Minibinder design against a Bacteroidaceae pentapeptide repeat protein

A phenylalanine on an exposed strand is the landmark of this site on a pentapeptide repeat protein from Bacteroidaceae. On one side lies a loop carrying arginine and lysine, and on the other a leucine-rich helical patch.

Target, possibly one domain of the protein: MENQIIEKVDFTIDELEPNYYECTFDKCNFSGQSIGRVIFERCTFKECNLSLVKTNNTSWLDVLFTDCKMTGINFTLSNRFGLSIEFRNCLLSYALFTEMKLKGTRFIRCDLQNADFMETQLPEAKFTECDLCYASFHHTNLEKADFSTARNYALNPAANRLKKAKFSRYGLEGLLTGLGIEVVD

Starting binder, 66 residues: MSENKILTPEEIAELVNVEASIEEGRRVYTFDFDPYEIAKDNPELQKAIMAEILKQVEEQDKALAQ

Every structure, gain, loss and tie below was computed, and none was measured. Each design was built on the incumbent, meaning the best so far, and compared with it. Residues numbered above 66 belong to the target, and the rest to the binder.

Design 1. E37D shortened a glutamate in the binder's second helix that formed a salt bridge with the target's Arg161. The change was predicted to have no real effect on binding. Asp37 made no steady target contact, suggesting that this bridge was dispensable.

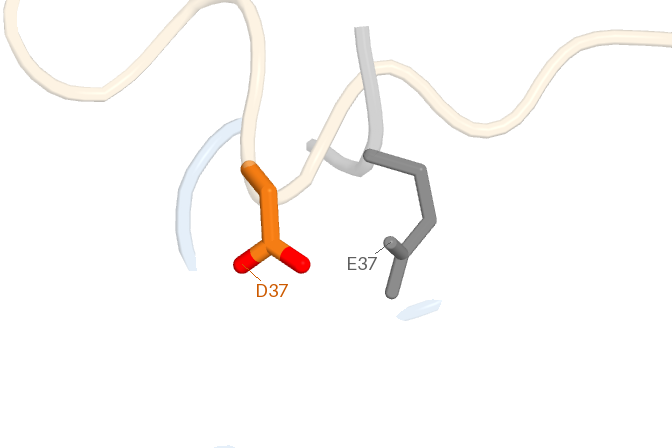
E37D, with the old binder laid onto the new pose, the old side chain gray and the new orange; target residues, blue in these close-ups, are too distant to appear here. Here and below, any dashes link polar atoms that lie close in one sampled model; a bond that most other predictions lack is treated as absent in the text.

Design 2. E58D shortened the third helix's Glu58, which paired with the target's Arg169. Introducing it gave no appreciable shift in predicted binding. Asp58 kept the salt bridge, so either acid could apparently reach.

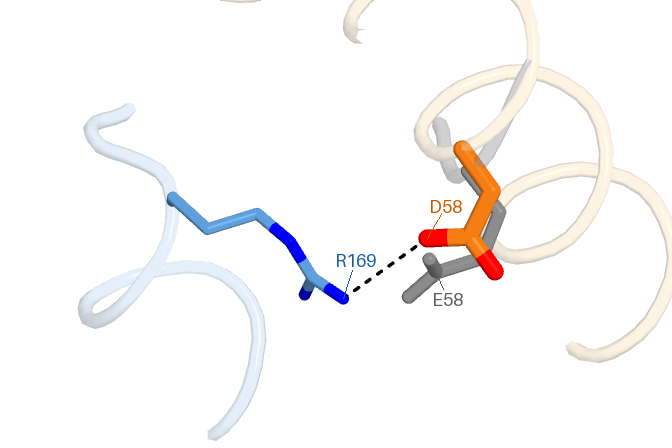
E58D with the target's Arg169.

Design 3. Y29T replaced a tyrosine on the binder's second strand that hydrogen-bonded backbone to backbone with Phe167 and lay against Ser168, Arg169 and Leu172. Honestly, it looked like a step backward in the predictions. No reliable pose emerged. Threonine suits strands, but probably could not cover the surface the ring had.

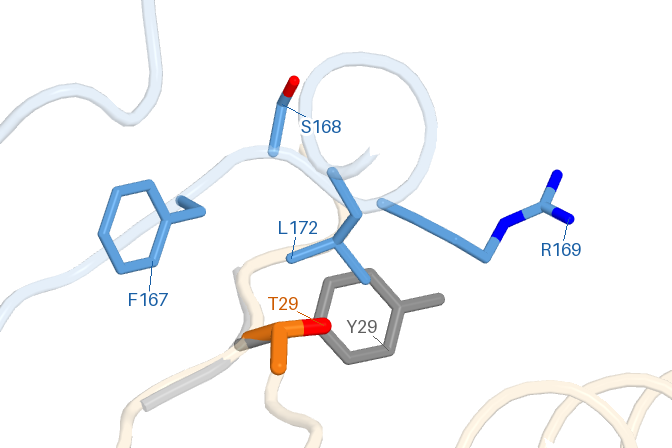
Y29T with the target's Phe167, Ser168, Arg169 and Leu172.

Design 4. V28W enlarged the neighboring valine, which rested on Ser148 and Lys166. Predicted affinity went down. The binder could not be placed with confidence, so crowding by the bulky indole is only a guess.

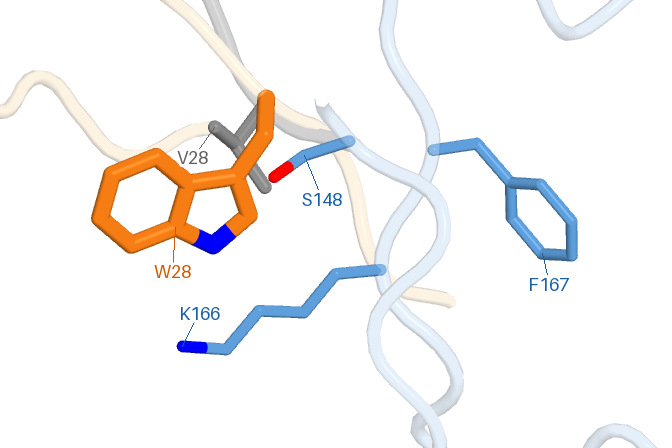
V28W with the target's Ser148, Lys166 and Phe167.

Design 5. Y29Q put glutamine in place of the tyrosine lying across Ser168, Arg169 and Leu172. It weakened predicted binding, and the pose was again uncertain. Since both short and long polar replacements fell short, the broad aromatic face probably mattered.

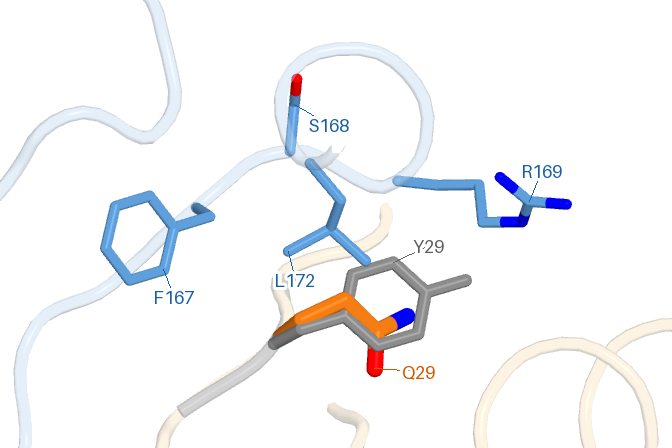
Y29Q with the target's Phe167, Ser168, Arg169 and Leu172.

Design 6. F31L+Q46L changed Phe31, a strand residue bonded to the Lys164 backbone and touching Phe167, Leu172 and Leu175, along with Gln46, which met Ala158 from the third helix. The pair brought a large improvement in predicted binding and became the incumbent. Leu31 gave up the two leucines, kept its other contacts and added a backbone hydrogen bond to Ala165, while Leu46 stayed on Ala158. Asp34 gained a bond to the Leu162 backbone, though Tyr36 lost its own to Pro157. A smaller residue at 31 may have let the strands pair more closely, but neither change was tested alone.

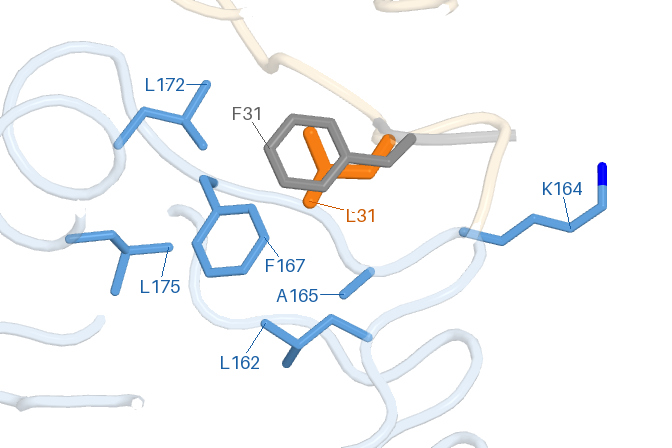
F31L with the target's Leu162, Lys164, Ala165, Phe167, Leu172 and Leu175.

Design 7. L31I+D61S altered the leucine on Phe167 and the third-helix aspartate bridged to Arg169. Frankly, the predictions showed a big step backward. Ile31 kept the leucine's contacts and Ser61 hydrogen-bonded to Arg169, but Tyr29 left Leu172 and Asp34 lost its bond to Leu162. Either isoleucine's branching next to the backbone or the missing charge could have been responsible.

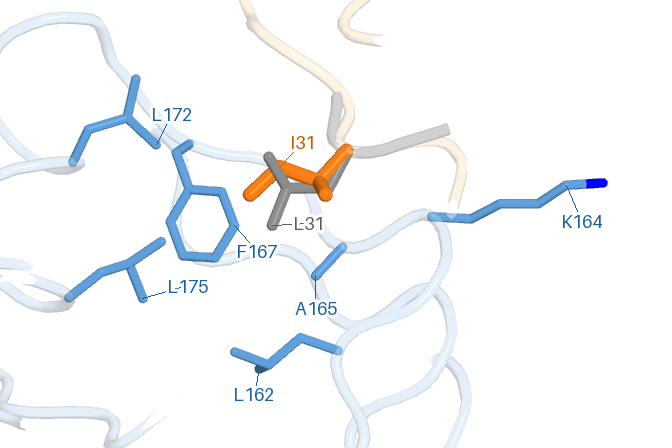
L31I with the target's Leu162, Lys164, Ala165, Phe167, Leu172 and Leu175.

Design 8. L46E+V57L changed two third-helix residues that touched Ala158 and Arg169, respectively. Computed affinity stayed about flat. Glu46 still met Ala158, and Leu57 reached further, to Leu172 and Glu173. Tyr29 lost Leu172 and Met50 lost Leu179, so gains and losses may have canceled.

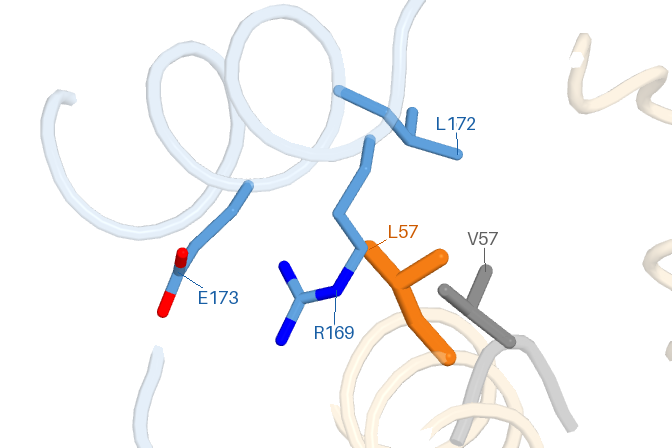
V57L with the target's Arg169, Leu172 and Glu173.

Design 9. L64A trimmed a leucine near the end of the third helix that had no lasting target contact. It left predicted binding essentially unchanged. Ala64 made no steady contact either, as expected outside the interface.

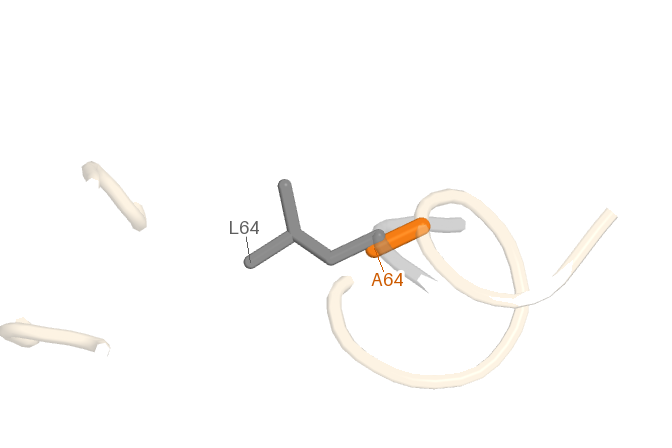
L64A, with no target residue near enough to draw.

Design 10. D34N neutralized a loop aspartate that formed a salt bridge with Arg161, hydrogen-bonded to the Leu162 backbone and touched Lys163. With it came a steep decline in predicted binding. Asn34 kept only Lys163, and Tyr36 and Glu37 stopped packing against Arg161. Asparagine is nearly the same size, which points to the negative charge as what suited this basic loop.

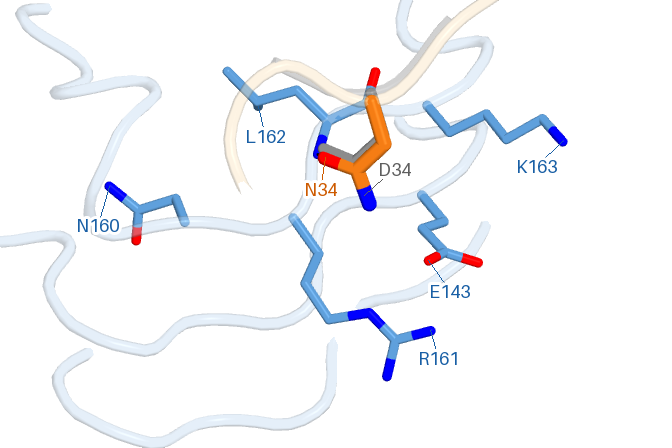
D34N with the target's Glu143, Asn160, Arg161, Leu162 and Lys163.

Design 11. I53V removed one carbon from a third-helix residue resting on Leu172. This one looked like an improvement in the predictions and became the incumbent. Val53 still touched Leu172, while Tyr36 regained its Pro157 bond and packed against Asn160; Glu58 lost its bridge to Arg169. Less bulk may have let the binder settle better against the target's loop.

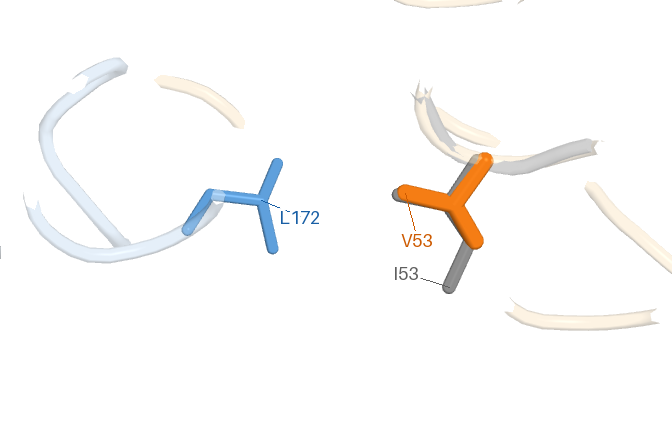
I53V with the target's Leu172.

Design 12. E58D was tried again, now that Glu58 only grazed Arg169. Predicted affinity held about level. Asp58 restored the salt bridge, which evidently added little, perhaps because water competes well for exposed charges.

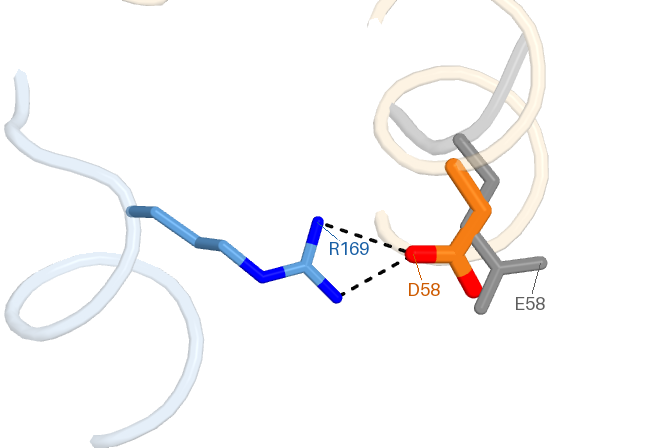
E58D with the target's Arg169.

Design 13. K40P put proline in place of a loop lysine that brushed Ala158. It was predicted to weaken binding. Pro40 was just as marginal a contact, but Tyr36 lost Asn160. Proline restricts the backbone and lacks an amide hydrogen, so it may have disturbed the turn after the second helix.

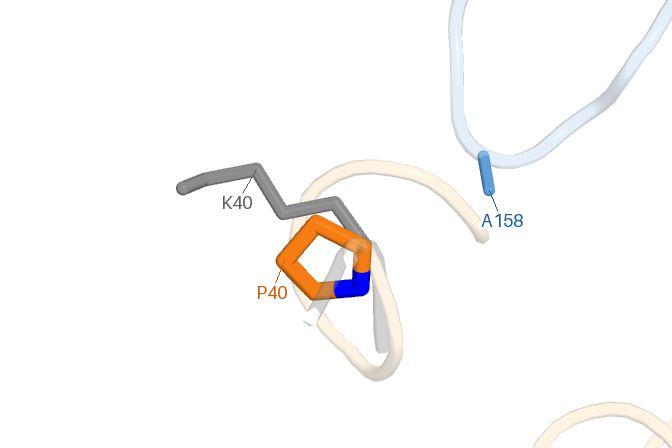
K40P with the target's Ala158.

Design 14. D34K+E37V replaced both acids paired with Arg161, including the one that also held Leu162 and Lys163. The result was a sharp drop in modelled binding. Neither new residue kept a steady contact, and Tyr36 lost its Pro157 bond. Lysine facing a basic loop is the likelier cause, given designs 1 and 10, although valine's poor fit in helices could have contributed.

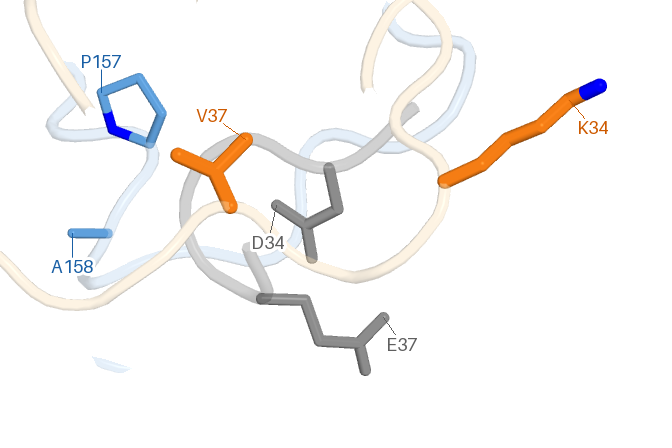
D34K+E37V, with the old binder laid onto the new pose, and the target's Pro157 and Ala158.

Design 15. L46A cut back the third-helix leucine, which by now touched Ala158 and Leu179. It looked like a step forward computationally and took over as the incumbent. Ala46 kept only Leu179, Met50 and Leu54 lost some packing, and Asp61 lost its bridge to Arg169. These contacts do not explain the gain, though alanine's preference for helices may have helped.

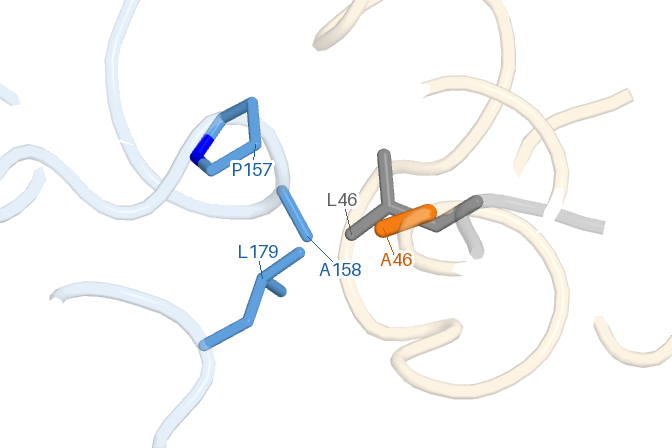
L46A with the target's Pro157, Ala158 and Leu179.

Design 16. F33Y+A39E changed a loop phenylalanine that skimmed Leu162, Lys163 and Lys164, and a second-helix alanine that skimmed Ala158. Predicted affinity fell a long way. Tyr33 remained peripheral and Glu39 pressed on Ala158, while the Asp32 bridge to Lys164 and the Tyr36 bond to Pro157 disappeared. Either added polar group might have upset the local fit.

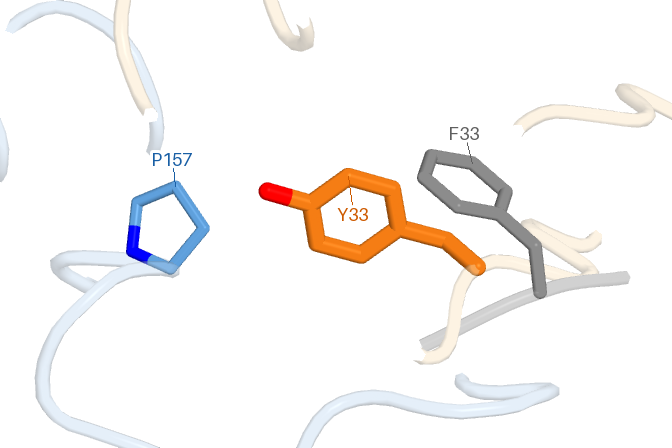
F33Y with the target's Pro157.

Design 17. P35A+K40P removed the second-helix proline resting on Pro157 and again replaced the lysine near Ala158. Together they weakened predicted binding. Ala35 still met Pro157, and Pro40 hardly reached Ala158. K40P had already been unfavorable alone, so P35A need not have been to blame.

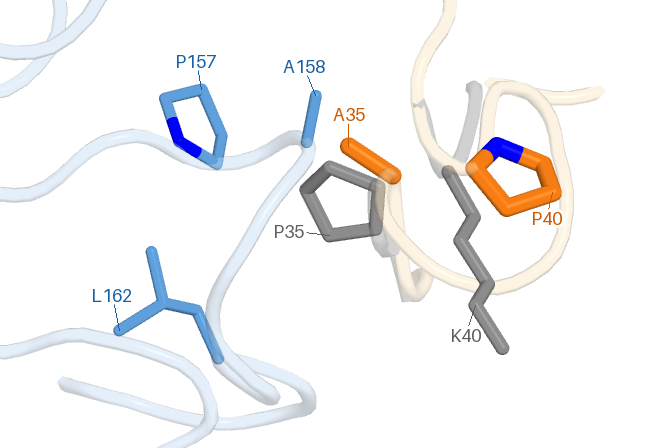
P35A+K40P with the target's Pro157, Ala158 and Leu162.

Design 18. E19R reversed the charge of a first-strand residue with no steady target contact. Introducing it produced no clear shift in predicted binding. Arg19 also stayed off the target, probably too distant for its charge to matter.

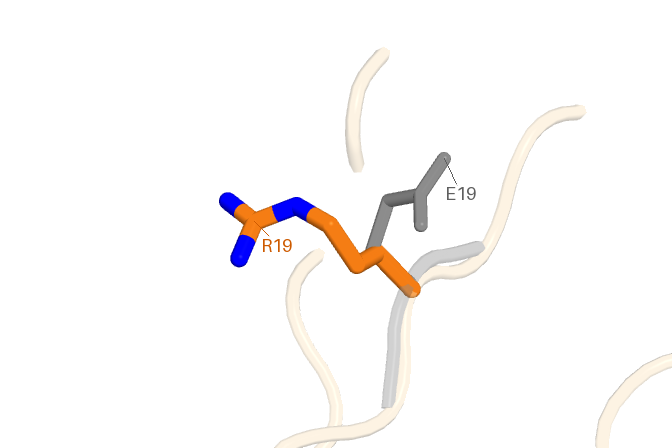
E19R, with no target residue near enough to draw.

The best overall was design 15, carrying F31L+Q46A+I53V relative to the start. It was predicted to bind far better than the starting binder, with a confidently modelled interface.

Final binder: MSENKILTPEEIAELVNVEASIEEGRRVYTLDFDPYEIAKDNPELAKAIMAEVLKQVEEQDKALAQ

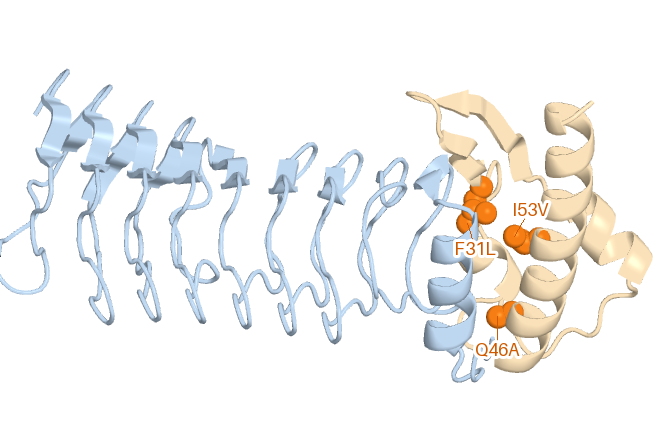
The final complex, with the target pale blue, the binder pale orange and the changed side chains as orange spheres.

For this target, the predictions favor a binder strand that pairs with the backbone of Lys164, Ala165 and Phe167. It should carry compact valine at 28, tyrosine at 29 across Arg169 and Leu172, and leucine at 31, although that leucine arrived with a second change. Beside the target's basic loop they favor aspartate at 34, even though its bridge to Arg161 was not seen in the final model. Tyr36, never varied, lay along Pro157 through Arg161.

Against the leucine-rich patch, they favor modest nonpolar side chains, Ala46 and Val53, alongside Met50 and Val57. Salt bridges from 37 and 58 looked optional, and positions 19 and 64 tolerated change. The changes to avoid are tryptophan at 28, threonine or glutamine at 29, loss of the acid at 34, proline at 40, and the pairs L31I+D61S and F33Y+A39E.